# A minibinder at the strand and helices of a LytTR regulator

A tryptophan stood out on one β-strand of the target, a LytTR family transcriptional regulator from Emticicia. Beside it lay backbone available for strand pairing and a hydrophobic patch reaching to the C-terminal helix.

Target sequence: MKTIRISKKDISPQEILYLESQGNYTMVYLNGNRKTLSSRTLQIFEEKLKDYNFFRVNRSHIVNFAAIEWLSTSCKDMCILLKSAEQFSISRRRRKLLSNIKR

Starting sequence of the 78-residue minibinder: QQEHEAKGEVWIRISFDASSELKQALILKAIALMVEYMEKKKHHHHHHHEEEEAELAREIQRAAREAQREARRRQRQQ

All structures and changes in binding described here were predicted rather than measured.

That tryptophan, target Trp70, met binder Trp11 and Arg13, while binder Val10, Ile12 and Ile14 formed backbone hydrogen bonds with target Thr73, Leu71 and Glu69. The binder's first helix laid Ile27, Leu28, Ile31 and Met34 across a patch including target Phe65, Met78 and Leu98. Each design was made from the best one so far, called the template.

## The paired strand and its surroundings

Engineered into the starting template, the H4F substitution was predicted to preserve binding. Neither histidine nor phenylalanine at this binder loop position made steady contact with the target, and the template was unchanged.

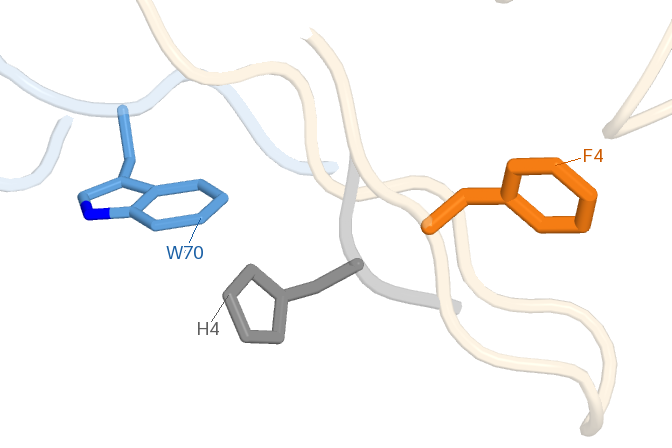
H4F near target Trp70, with the old side chain gray, the new one orange and the target blue. Here and below, any dashes link polar atoms that lie close in one sampled model; some don't hold up in repeat predictions, and the text doesn't count them.

The combination V10P+I12Y+K23D+Q24D weakened predicted affinity and was dropped. Binder Val10 and Ile12 had paired with the target strand, Lys23 had hydrogen-bonded to the backbone of target Ala66 and Ile68, and Gln24 had rested against target Asn53 and Phe55. The variant could not be placed reliably, so contacts offered no explanation. In general, proline lacks a backbone NH, and aspartate cannot replace lysine as a donor to carbonyls.

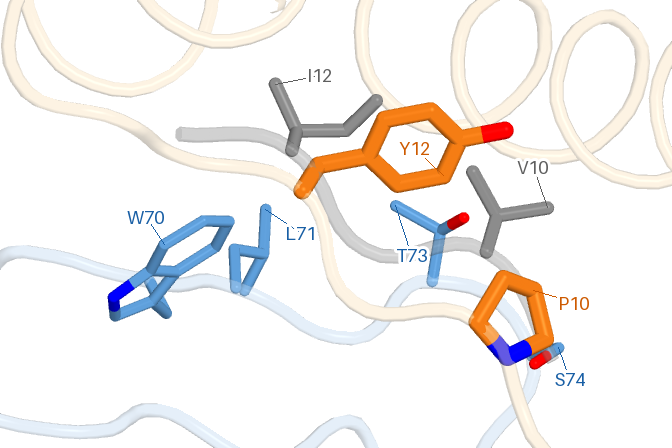
V10P and I12Y with target Trp70, Leu71, Thr73 and Ser74.

## The first helix and flanking loops

With Q24K+M38Q, the binder was expected to bind about as tightly as the template, which stayed in place. Binder Lys24 still touched target Asn53 but exchanged Phe55 for Phe65. Farther along the helix, Met38 had packed against target Asp77, Met78 and Arg95, whereas glutamine hydrogen-bonded to the backbone of target Cys75.

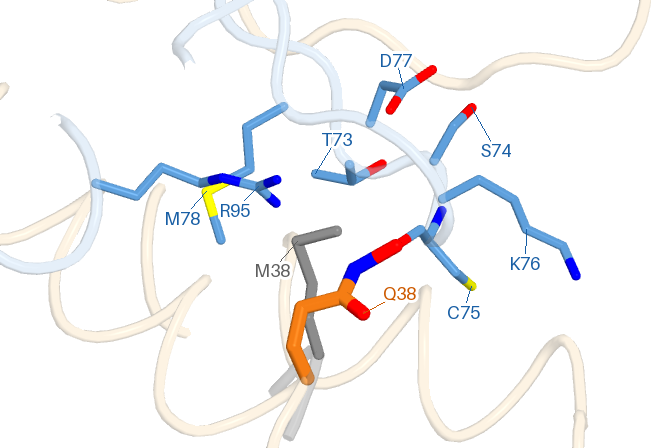
M38Q with target Thr73 through Met78 and Arg95.

Introduced into the template, E3Q+M38Q tightened predicted binding and was carried forward. Binder loop position 3 had no steady contact before or after, and Gln38 only grazed target Lys76, Arg92 and Arg95. Binder Trp11 gained packing with target Leu71, Cys79 and Gln87, but had done so in the preceding design too, so the contacts did not explain the gain.

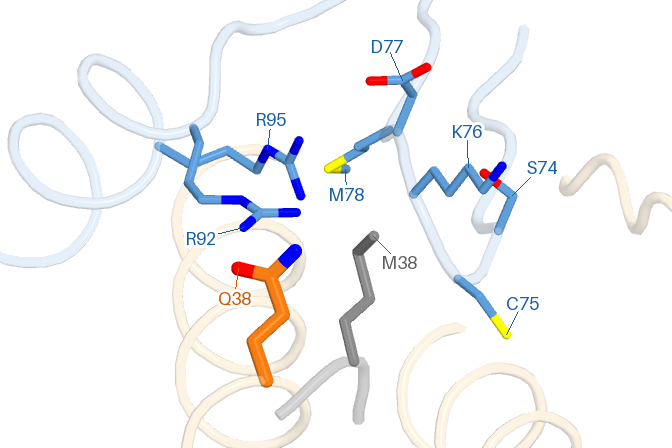
M38Q with target Ser74 through Met78, Arg92 and Arg95.

The pair E9V+K23A lowered computed affinity and was discarded. Binder Glu9, in the loop before the strand, had merely brushed target Ser72, while Lys23 had bonded to the backbone of target Ala66 and Ile68. Alanine's side chain cannot make those bonds, a plausible cost, but no reliable complex emerged and neither substitution was tested alone.

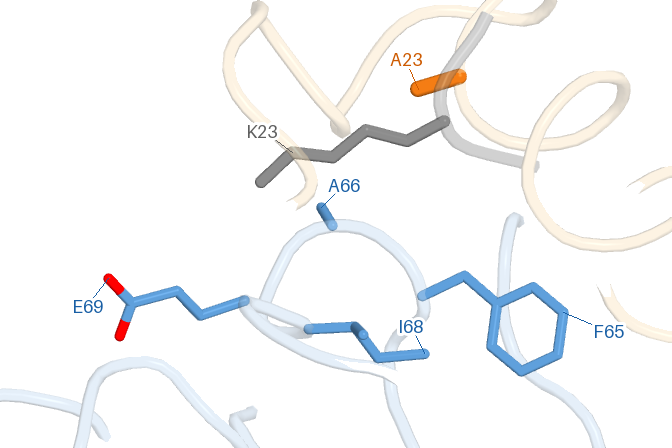
K23A with target Phe65, Ala66, Ile68 and Glu69.

Carrying F16L+A64R, the binder was predicted to bind more tightly and became the template. Neither position, one in a loop and the other in the second helix, steadily touched the target before or after. Binder Ile14 shifted its packing from target Glu69 to Trp70, and binder Met34 regained target Leu71, suggesting an indirect effect.

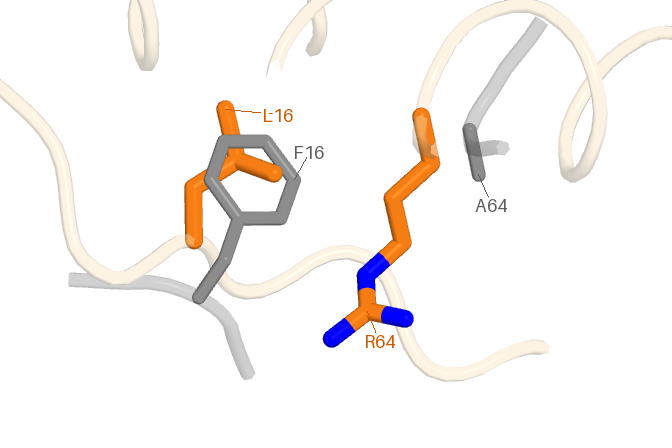
F16L and A64R, with no target residue close enough to be drawn.

## Where strand and helix share target Leu71

Built into the template, I12V+I14T+V35L+Q38R loosened modelled binding and was not kept. Binder Val12 and Thr14 preserved the backbone pairing, but the smaller, polar threonine lost packing with target Ile68 and Trp70. In the helix, Leu35 exchanged target Ser99 for Met78, and Arg38 bonded to the backbone of target Cys75 and Lys76 while bringing positive charge near target Arg95. Lost packing or repulsion could have contributed.

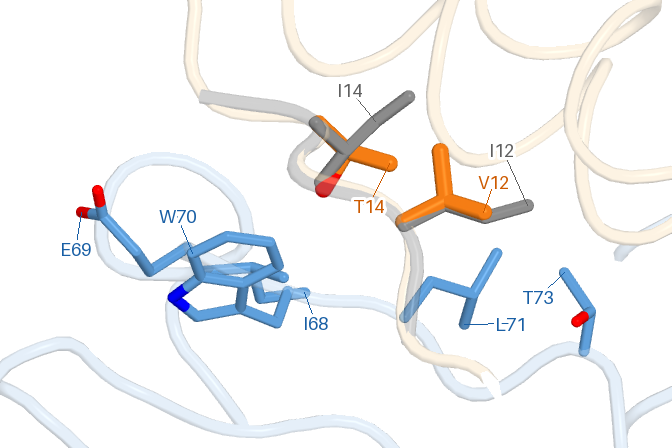
I14T and I12V with target Ile68 through Leu71 and Thr73.

The set R13F+S15K+M34V+Q38N reduced predicted affinity and was set aside. Binder Phe13 still met target Trp70 but gave up arginine's salt bridge to target Glu69, which binder Lys15 now made instead. Asn38 bonded to the backbone of target Cys75. Val34 kept target Met78 but lost Leu71 and Thr73, perhaps because a short, branched side chain could not span the surface as methionine had.

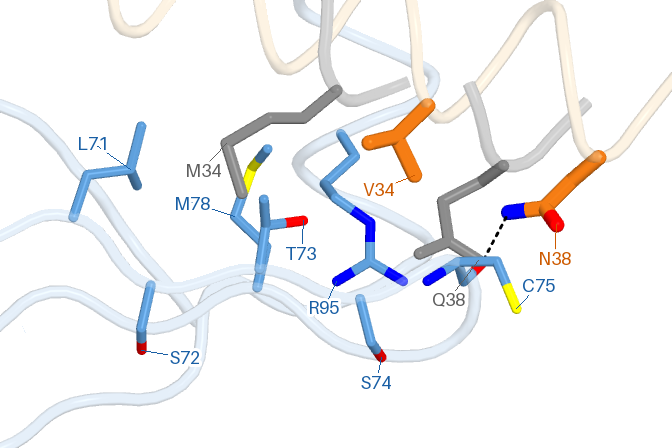
M34V and Q38N with target Leu71 through Cys75, Met78 and Arg95.

## Along the strand of target Trp70

With H4F in the current template, the binder was expected to hold the target more tightly, and the substitution was adopted. Binder His4 had lacked a steady partner, whereas Phe4 lay against target Trp70, a plausible aromatic gain. The same substitution had earlier been neutral and made no such contact, so its value apparently depended on the intervening changes.

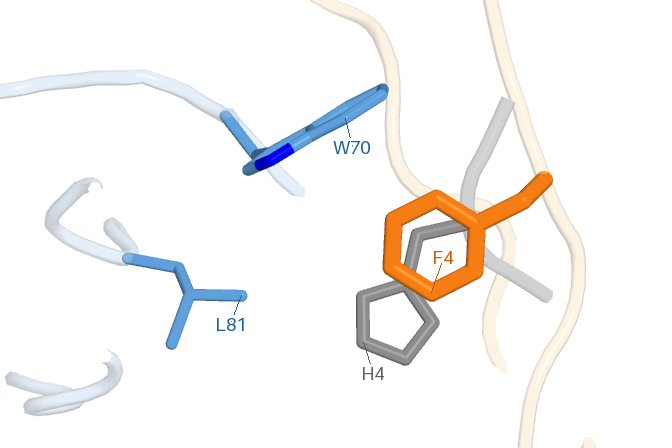
H4F with target Trp70 and Leu81.

Engineered into this template, I12A was predicted to loosen binding greatly and was rejected. Alanine maintained the binder strand's backbone bond with target Leu71 but lost isoleucine's packing against target Thr73. Removing that nonpolar bulk was probably costly in this setting.

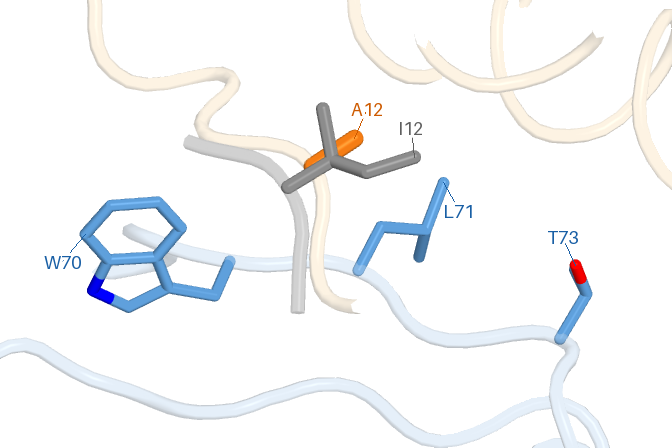
I12A with target Trp70, Leu71 and Thr73.

The E9D substitution weakened computed affinity and was left behind. Binder Glu9 had lain against target Cys75, and the shorter aspartate instead touched and hydrogen-bonded to target Ser74. With the charge unchanged, reach may have mattered, although the contacts gave no clear cause.

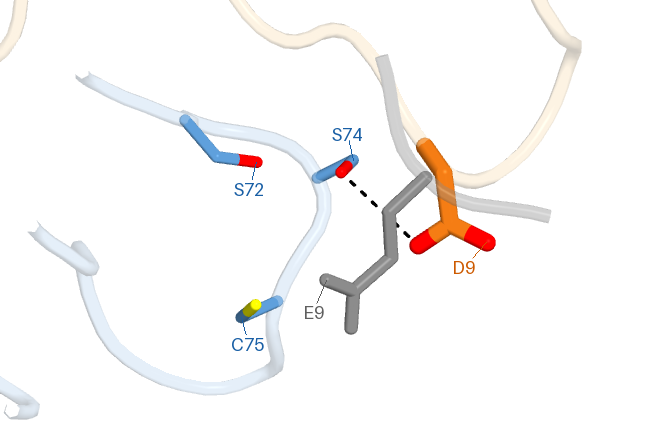
E9D with target Ser72, Ser74 and Cys75.

Bearing E9Q+V10P+I12A+R13Q, the binder was predicted to bind more loosely, so the template stood. Binder Gln9 lost target Cys75, Ala12 lost target Thr73, and Gln13 kept target Trp70 but not the salt bridge to Glu69. Binder Phe4 also left Trp70. Pro10 retained a backbone bond with target Thr73, so the cost may have come from lost side-chain contacts rather than broken pairing.

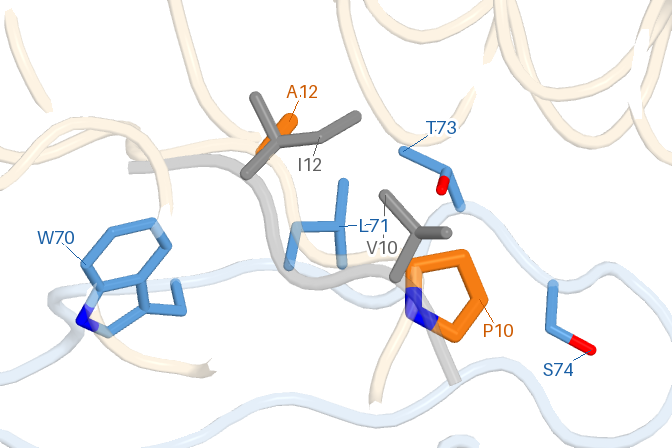
V10P and I12A with target Trp70, Leu71, Thr73 and Ser74.

Placed in the template, I14M tightened predicted binding and was retained. Just past the binder strand, methionine kept the backbone bond to target Glu69 and the packing with Ile68 and Leu71, though not Trp70. Binder Lys23 regained bonds to the backbone of target Ala66 and Ile68, and binder Val10 added one to target Thr73. The flexible, unbranched side chain may have let strand and helix settle better.

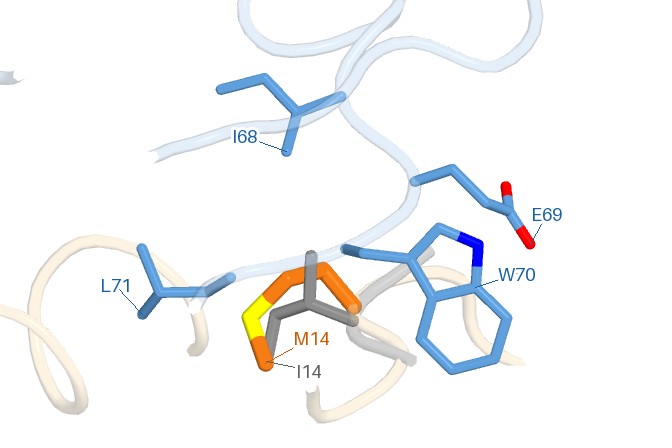
I14M with target Ile68, Glu69, Trp70 and Leu71.

The pair I12V+I27V diminished modelled affinity and was dropped. Binder Val12 still met target Leu71 and Thr73, and Val27, in the helix, still met target Phe65 and Ile68. Each side chain had lost one carbon, so poorer filling was possible, but the unchanged partners left the cause open.

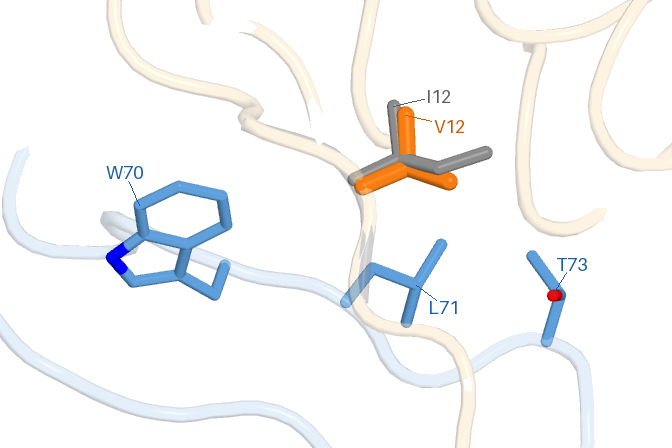
I12V with target Trp70, Leu71 and Thr73.

With I12A alone, now alongside Met14, the binder was expected to bind more loosely, and the template was kept. Backbone pairing with target Leu71 again survived while packing against target Thr73 disappeared. New contacts, from binder Met14 to target Trp70 and binder Gln24 to target Asn53, apparently did not compensate.

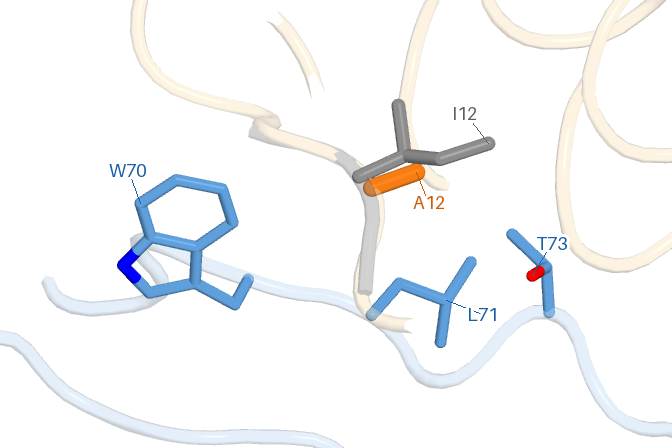
I12A beside target Trp70, Leu71 and Thr73.

Engineered into the template, E9A+I12A+Y37F+H46P tightened predicted binding and was carried forward. Binder Ala9 gave up a hydrogen bond to target Ser72, and loop position 46 had no steady contact as either residue. Ala12 again lost target Thr73, but binder Phe37 now packed there, whereas tyrosine had touched target Cys75. Binder Gln38 also gained a hydrogen bond to Thr73. The helix may thus have covered the surface that alanine vacated, although no single substitution could be credited.

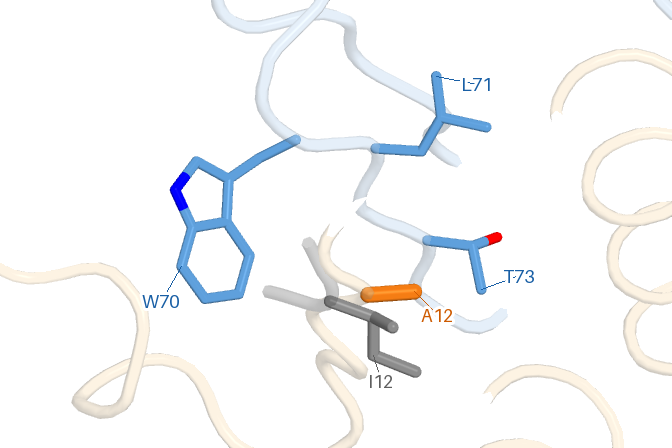
I12A near target Trp70, Leu71 and Thr73.

## The whole interface

This last design was the best overall, with a confidently modelled interface and far better predicted binding than the start. It carried E3Q+H4F+E9A+I12A+I14M+F16L+Y37F+M38Q+H46P+A64R.

Final sequence: QQQFEAKGAVWARMSLDASSELKQALILKAIALMVEFQEKKKHHHPHHHEEEEAELAREIQRARREAQREARRRQRQQ

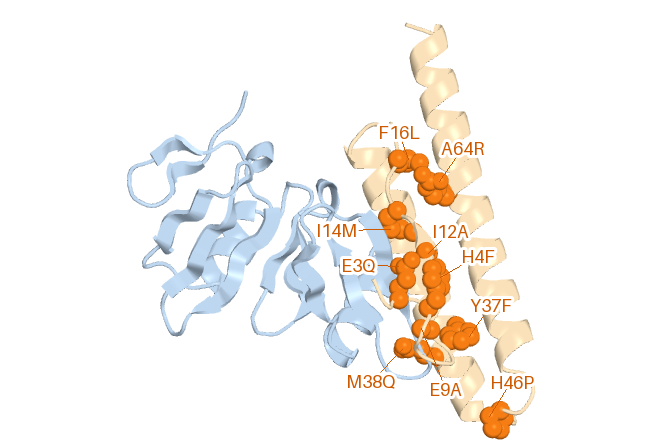
The final complex, with the target pale blue, the binder pale orange and side chains that differ from the start as orange spheres.

The predictions favored a binder that paired its backbone at positions 10, 12 and 14 with the target strand and set Trp11 and Arg13 against target Trp70. Methionine suited position 14, over target Ile68 and Leu71. Target Thr73 appeared to need nonpolar cover, supplied by binder Ile12 or, in the final combination, Phe37. Phenylalanine at position 4 helped in one setting but was not a steady contact in the final complex.

On the helix, the favored designs kept hydrophobic Ile27, Leu28, Ile31 and Met34 against the target's nonpolar patch. Hydrogen-bonding side chains flanked them: Lys23 reached the backbone of target Ala66 and Ile68, Gln24 reached target Asn53, and Gln38 reached target Thr73, Arg95 and the backbone of Ser74 and Asp77.

The predictions disfavored shrinking binder position 12 without other cover for target Thr73, and placing aspartate at position 9. Less certainly, because these came only in combinations, they argued against replacing binder Arg13 or Lys23, shortening Ile27 or Met34, making position 14 polar, or putting arginine at position 38 beside target Arg95.